The target, a contact-dependent growth inhibition system immunity protein from Bacillales (possibly a single domain of it): MYPEFQYFLEAYCTQSIETEEVWDVIGQFKKNENPEVQRSLLAECQEILNHGDLAAAREMIQEHGYRQFSDEKTTNWLKHIVKKLQKERA

The starting binder, a nanobody numbered sequentially along its chain: QVQLVESGGGLVQPGRSLRLSCAASGYDISKLLMAWYRQAPGKQRELVASINGRDYTKYADSVKGRFTISRDNGKNTVYLQMNSLKPEDTAVYYCNVPAGNYWGQGTQVTVSS

Predicted structure:
């Protein structure tokens, strides 16, 4: 369904909130992925937001990113990802 | 619990090659960003090479063309092939999983006549 979002979660997100304190997952993704992968993640995050697939995204975040987000936090995190991918290049 | 064990360091003459290994246990590293860092005495730890979950690689300028990072997901292991070694490559080399900030114990590489 969202293969790049799943990869982002599996590759850059950890199981513990305690291990996220200074880890900038979006910044590291931008530094270590080619532009095509970055555009694909951006497109998938935009599709989730546009089609209201928040339940699917929340489930993926829990299963592959090991985080229990509320619907509000899921939305805000996806918007943050979109913003970071649109404005900055590493 | 993630454990990283480096091996393959040693004393070699300039111009020779070494291959470092980083065997991971306690977690599947096949999709993770992995890195090699090094630290020479009195210097800051510096990034040497990284490889992402889809095998996109990056190198420090000082090692580009001489060092190659790779992974073998069947062995849950990352390698650093170091060719044309120079005395300035002398350092302790560390394997690192940047996500979660996990580090190995390090392996000494000494390049000397």
């Amino acid at each position: 369904m969202y293969p790049e979002f799943q990869y982002f979660l599996e590759a850059y997100c950890t199981q513990s909130i305690e291990t996220e304190e200074v880890w900038d997952v979006i910044g590291q993704f931008k530094k270590n992925e080619n532009p095509e992968v970055q555009r694909s993640l951006l497109a998938e995050c935009q599709e989730i937001l546009n089609h209201g697939d928040l339940a699917a995204a929340r489930e993926m975040i829990q299963e592959h990113g090991y985080r229990q987000f509320s619907d509000e936090k899921t939305t805000n995190w996806l918007k943050h990802i979109v913003k970071k991918l649109q404005k900055e290049r590493a | 619990q993630v454990q990283l064990v480096e091996s393959g360091g040693g004393l070699v003459q300039p111009g020779r090659s070494l291959r470092l290994s980083c065997a991971a246990s306690g977690y599947d590293i096949s999709k993770l960003l992995m890195a090699w860092y090094r630290q020479a005495p009195g210097k800051q730890r510096e990034l040497v090479a990284s490889i992402n979950g889809r095998d996109y690689t990056k190198y420090a300028d000082s090692v580009k063309g001489r060092f190659t990072i790779s992974r073998d997901n069947g062995k849950n292991t990352v390698y650093l092939q170091m060719n044309s070694l120079k005395p300035e490559d002398t350092a302790v080399y560390y394997c690192n999983v940047p996500a979660g900030n996990y580090w190995g114990q390090g392996t000494q590489v000494t390049v000397s006549s």

The site was largely helical, centered on target residues E4 to Y12 and K31 to E33. In the nanobody's CDR1, K31 formed a salt bridge with target E10, L32 lay against A11, and L33 against Y12 and N32. In CDR2, S50, N52, G53 and K58 made hydrogen bonds, Y56 rested on target N32, and R54 paired with target E4 while leaning on Y7. P98 and A99 of CDR3 met target W23.

All structures and binding effects here were computed, and only experiment could confirm them. Each variant was built on and compared with the template, the best design up to that point.

## Variant 1: positions 33, 56 and 99

With L33→I, Y56→F and A99→S, predicted affinity was essentially unchanged. Isoleucine covered target Y12 and N32 as leucine had. F56, lacking the tyrosine hydroxyl, left target N32 and only grazed N34, while S99 lay on target Y12 instead of W23. These conservative substitutions were tolerated together, but were not kept.

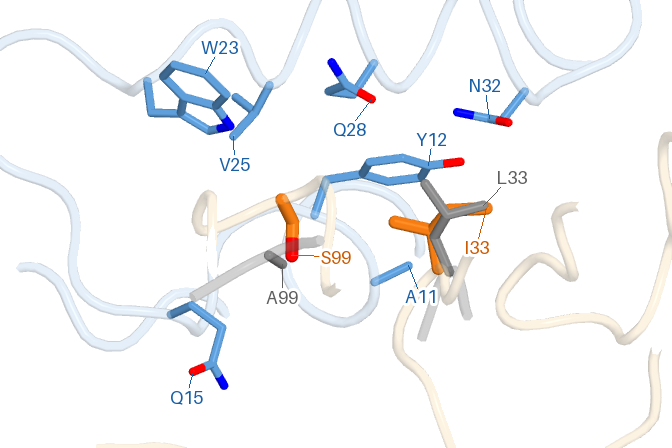
A99→S and L33→I near target Y12, W23 and N32, with old side chains gray, new ones orange and target residues blue. Only one of the repeated predictions is pictured each time, with dashes for its possible hydrogen bonds; only those that persist from model to model count as bonds in the text.

## Variant 2: position 58

K58→N left predicted affinity about level. The shorter, neutral asparagine made the same hydrogen bond to the backbone of target K31 that lysine had. This suggested that the positive charge was dispensable here. The starting design remained the template.

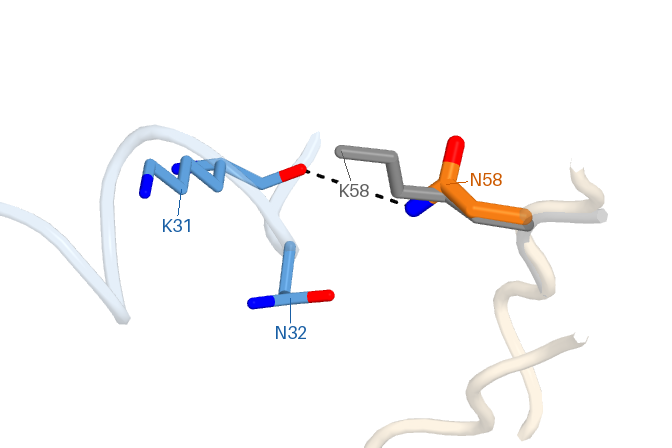
K58→N beside target K31 and N32.

## Variant 3: positions 32 and 58

Predicted affinity fell with L32→H and K58→D. The model could not place this variant with confidence, so its contacts were unknown. Histidine put a polar ring where leucine had met target A11, and aspartate could not donate a hydrogen bond to the backbone of target K31. Either might have been responsible, and both were dropped.

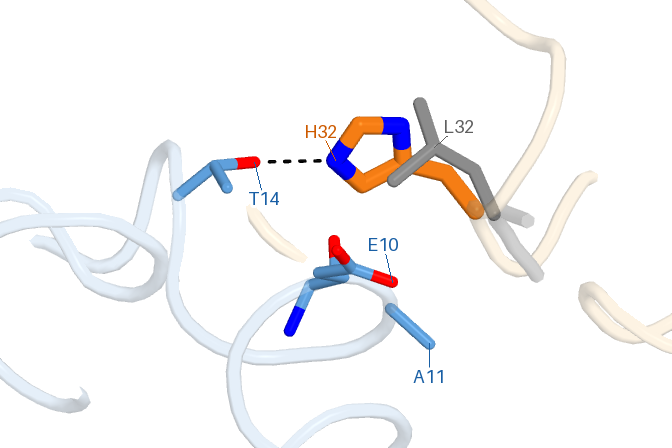
L32→H with target E10, A11 and T14.

## Variant 4: positions 98 and 100

The CDR3 pair P98→G and G100→R made no appreciable difference to the score. Without the proline ring, position 98 lost target W23 and merely brushed Q28. R100 lay against target T14 and hydrogen-bonded to it, where glycine had hardly reached. Gain and loss may have cancelled, and the template stood.

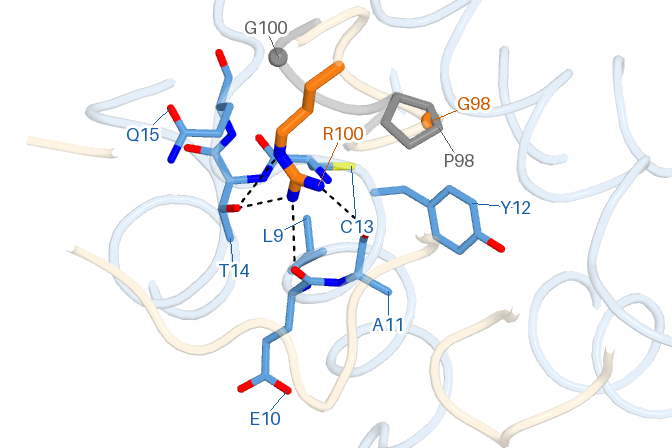
G100→R and P98→G near target Y12, T14 and Q15.

## Variant 5: position 33

L33→F alone made the nanobody less likely to bind, by the model. Leucine had fitted against target Y12 and N32, whereas phenylalanine gave no reliable binding geometry. Since isoleucine had been accepted, the space probably suited a medium aliphatic side chain better than a broad, rigid ring. Leucine stayed.

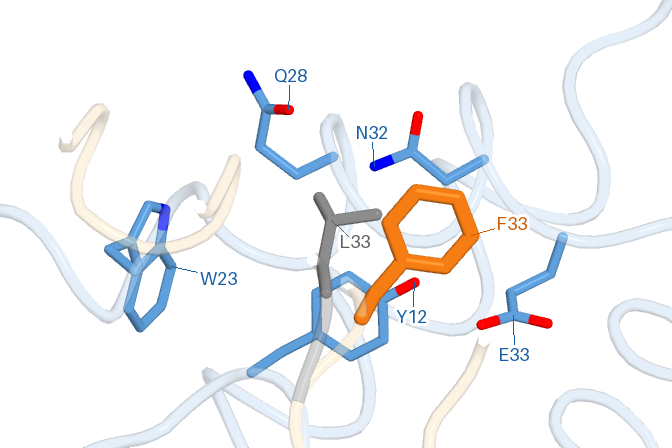
L33→F among target Y12, Q28 and N32.

## Variant 6: positions 33 and 54

The variant carrying L33→R and R54→G was inferior by the score and was set aside. Its position on the target was uncertain. Arginine brought a long, charged side chain to the spot beside target Y12, while glycine removed the one that had paired with target E4 and covered Y7. The two effects could not be separated.

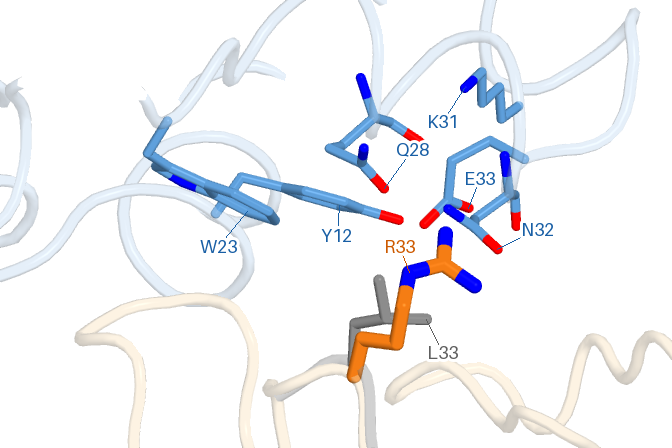
L33→R near target Y12 and N32, with the variant laid onto the template's pose.

## Variant 7: positions 33, 52 and 98

Together, L33→I, N52→R and P98→R lowered predicted affinity. No dependable complex emerged. I33 had been tolerated in variant 1, which made the arginines the likelier cause. R52 may have been too long for the place where asparagine bonded to target E33 and the backbone of N32, and R98 replaced a compact ring against target W23. None was retained.

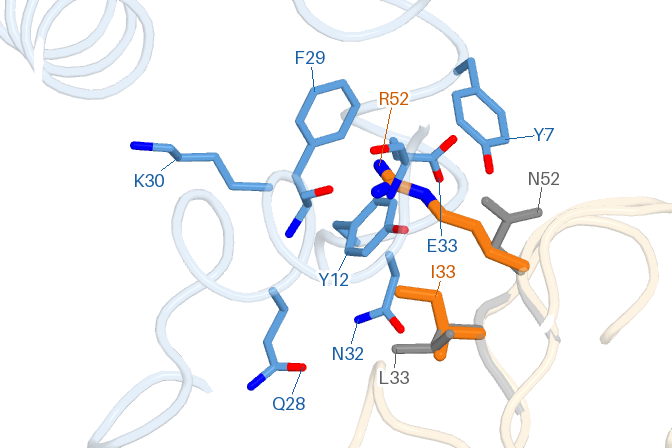
N52→R and L33→I near target Y12, N32 and E33, superimposed on the template's pose.

## Variant 8: positions 58 and 99

Predicted affinity rose with K58→N and A99→P. N58 kept the hydrogen bond to the backbone of target K31 and added one to N32. Where alanine had met target W23, P99 lay on Y12 and bonded through its backbone to S16. Binder Y102 also settled against target Q15.

Because K58→N alone had been neutral, the gain appeared to need the proline, by itself or together with N58. Its ring may have held CDR3 in a favorable shape. This variant became the template.

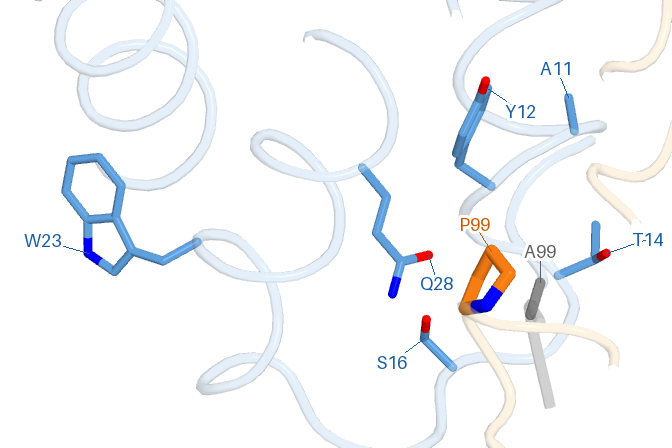
A99→P with target Y12, S16 and W23.

## Variant 9: positions 58 and 98

N58→H with P98→I scored much like the template. Histidine rested on target N32 but gave up asparagine's hydrogen bonds, and isoleucine lay against target Q28, which proline had only skimmed. The bond from binder P99 to target S16 disappeared, as did the contact of binder Y102 with target Q15. New packing may have offset these losses, and the template was unchanged.

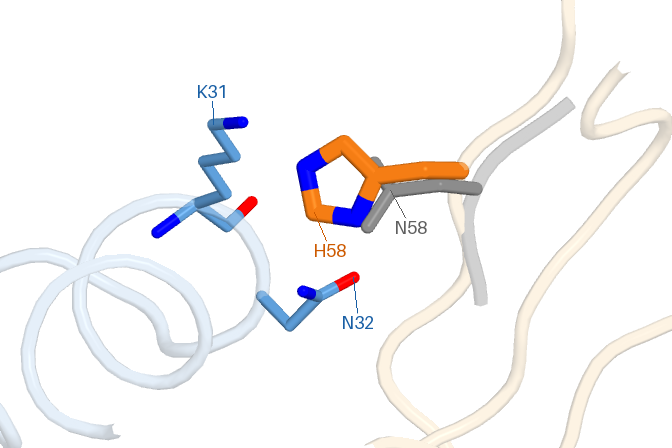
N58→H beside target K31 and N32.

## Variant 10: positions 29 and 58

Combining I29→F with the reversion N58→K gave lower predicted affinity. Lysine still bonded to the backbone of target K31, but not to N32. Binder N52 no longer lay against target E33, and binder P99 lost its bond to target S16. Neither residue at position 29 touched the target steadily, so any effect there was presumably indirect, perhaps through the shape of CDR1. The cause stayed unresolved, and both substitutions were discarded.

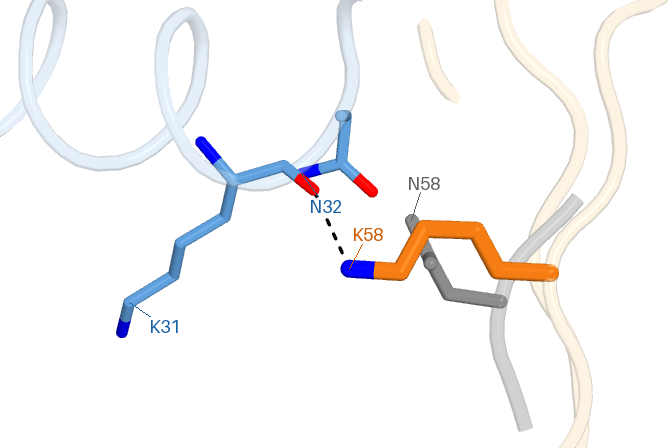
N58→K next to target K31 and N32.

## Variant 11: positions 27 and 52

With Y27→T and N52→L, predicted affinity fell sharply. The model found no convincing arrangement of the two proteins. In the template, binder Y27 had hydrogen-bonded to target T14 and rested on Y66, contacts that threonine was probably too short to make. Leucine could not reproduce the side-chain hydrogen bonding of binder N52 near target N32 and E33. The share of each was unknown, and neither was kept.

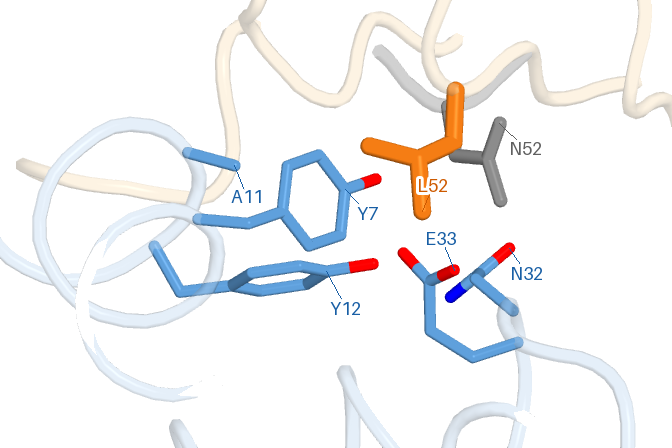
N52→L near target N32 and E33, with the variant overlaid on the template's pose.

## Variant 12: position 98

P98→N was inferior by the score. Both residues made only glancing contact with target Q28, yet the nanobody shifted: its K31, L32 and P99 no longer packed against target E10, A11 and Y12, respectively. The effect was probably one of loop conformation. Proline itself did not seem essential, since glycine and isoleucine had been tolerated in other combinations, but it stayed in the template.

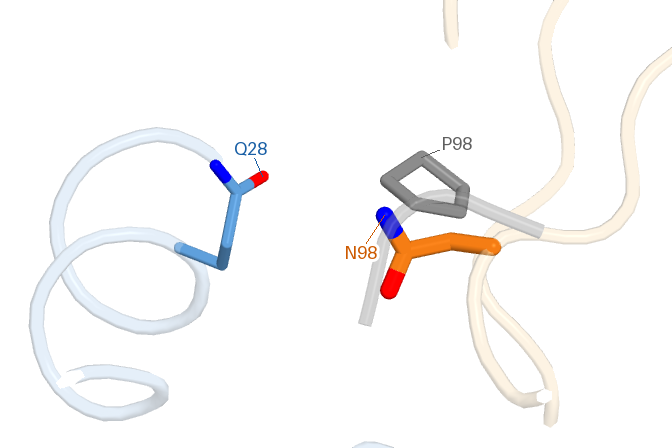
P98→N with target Q28.

## Variant 13: position 58

Predicted affinity held steady after N58→T. Threonine scarcely reached target K31 and N32, and asparagine's hydrogen bonds were lost. So were the contacts of binder P99 with target Y12 and S16, and of binder Y102 with target Q15. The contacts did not explain the level outcome, though it suggested that position 58 was permissive. N58 was retained.

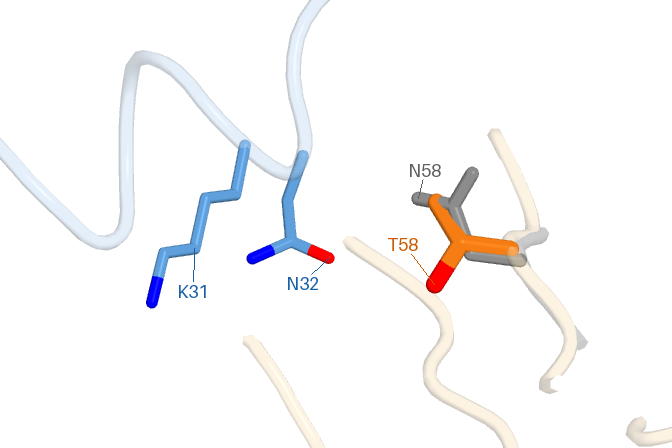
N58→T alongside target K31 and N32.

## Variant 14: position 52

N52→T raised predicted affinity. Threonine gave up asparagine's hydrogen bonds to target E33 and the backbone of N32, and simply packed against both residues. Binder Y56 gained contact with target E33, and binder N58 now bonded to the backbone of target N32 in place of its earlier bond to that residue. Binder K31 stopped packing on target E10, and P99 lost its bond to target S16.

The compact, branched side chain may have let CDR2 seat more closely, with fit outweighing the lost hydrogen bonds. This variant became the template.

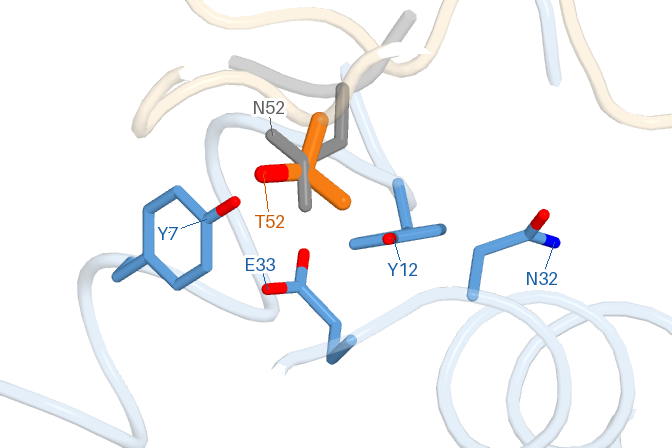
N52→T among target Y7, Y12, N32 and E33.

## Variant 15: positions 27, 50 and 53

Y27→G, S50→N and G53→T made the nanobody far less likely to bind, by the model. Its placement could not be established. Glycine removed the side chain that had met target T14 and Q15. The other substitutions added bulk where serine had hydrogen-bonded to target N32 and the glycine backbone to Y7, possibly crowding a close approach. No single cause could be assigned, and all were rejected.

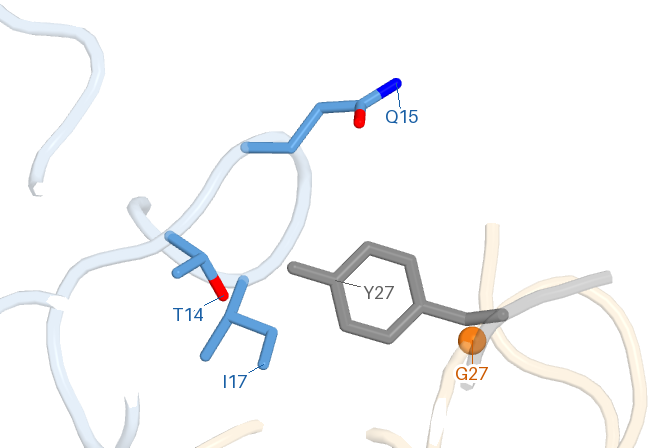
Y27→G near target T14, Q15 and I17, shown on the template's pose.

## Variant 16: positions 33, 54 and 56

Predicted affinity was much lower with L33→T, R54→K and Y56→K. The modelled complex was too uncertain to read. Threonine offered less nonpolar surface to target Y12 and N32. K54 kept its charge but lacked the flat guanidinium group of the arginine that had engaged target E4 and Y7, and K56 replaced the ring lying on target E33 and N34. Any of these could have mattered, and the template stood.

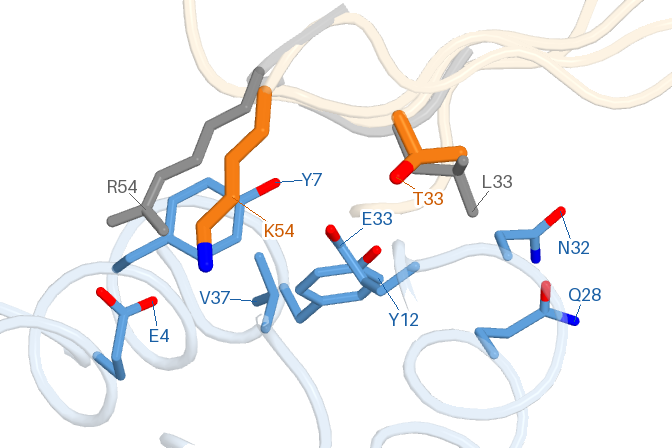
L33→T and R54→K near target E4, Y7, Y12 and N32, placed on the template's pose.

## Variant 17: positions 27, 99 and 102

The variant with Y27→E, P99→T and Y102→D was superior by the score. E27 hydrogen-bonded to target Q15, whose amide is a suitable donor for a carboxylate; tyrosine had rested on that residue and bonded to T14. T99 lay against target Y12 and Q28, whereas proline in this template had only grazed I17. Position 102 remained peripheral, moving from a light touch on target S16 to one on Q15. The contacts at 27 and 99 were plausible contributors, but neither was tested alone. All three substitutions were carried forward.

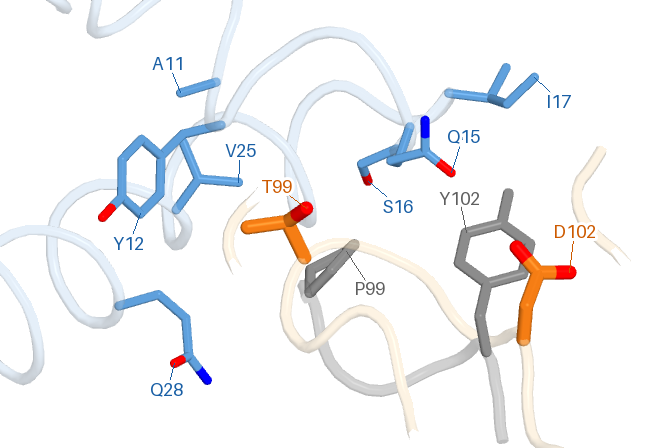
P99→T and Y102→D near target Y12, Q15, S16 and Q28.

## The resulting design

Variant 17 was the best design overall: QVQLVESGGGLVQPGRSLRLSCAASGEDISKLLMAWYRQAPGKQRELVASITGRDYTNYADSVKGRFTISRDNGKNTVYLQMNSLKPEDTAVYYCNVPTGNDWGQGTQVTVSS

It differed from the start by Y27→E, N52→T, K58→N, A99→T and Y102→D. Its predicted affinity was far higher, and its interface was modelled with confidence.

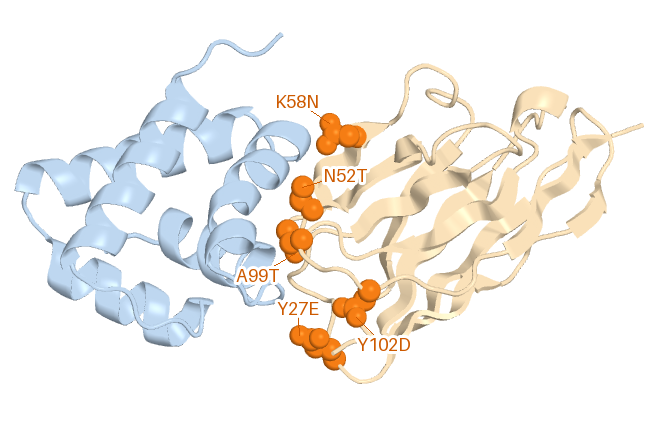
The whole final complex, with the target pale blue, the binder pale orange and side chains that differ from the start as orange spheres.

The predictions favored compact side chains around target Y12, N32 and E33: leucine or isoleucine at binder position 33, and threonine over asparagine at 52. The best design also had T99 against target Y12 and Q28, and E27 and V97 meeting target Q15. Binder position 58 accepted several side chains, with asparagine supplying a backbone hydrogen bond.

Other binder contacts persisted from start to finish: K31 and R54 in salt bridges with target E10 and E4, L32 on target A11, S50 bonded to target N32, and the G53 backbone bonded to target Y7. Together with an aromatic ring at 56, these appeared worth preserving, although none was tested alone.

The predictions argued most directly against phenylalanine at binder position 33 and asparagine at 98. With less certainty, because these substitutions came in combinations, they disfavored charged or small polar residues at 33, larger residues at 50, 52 and 53, very short ones at 27, histidine at 32, aspartate at 58 and the loss of arginine at 54.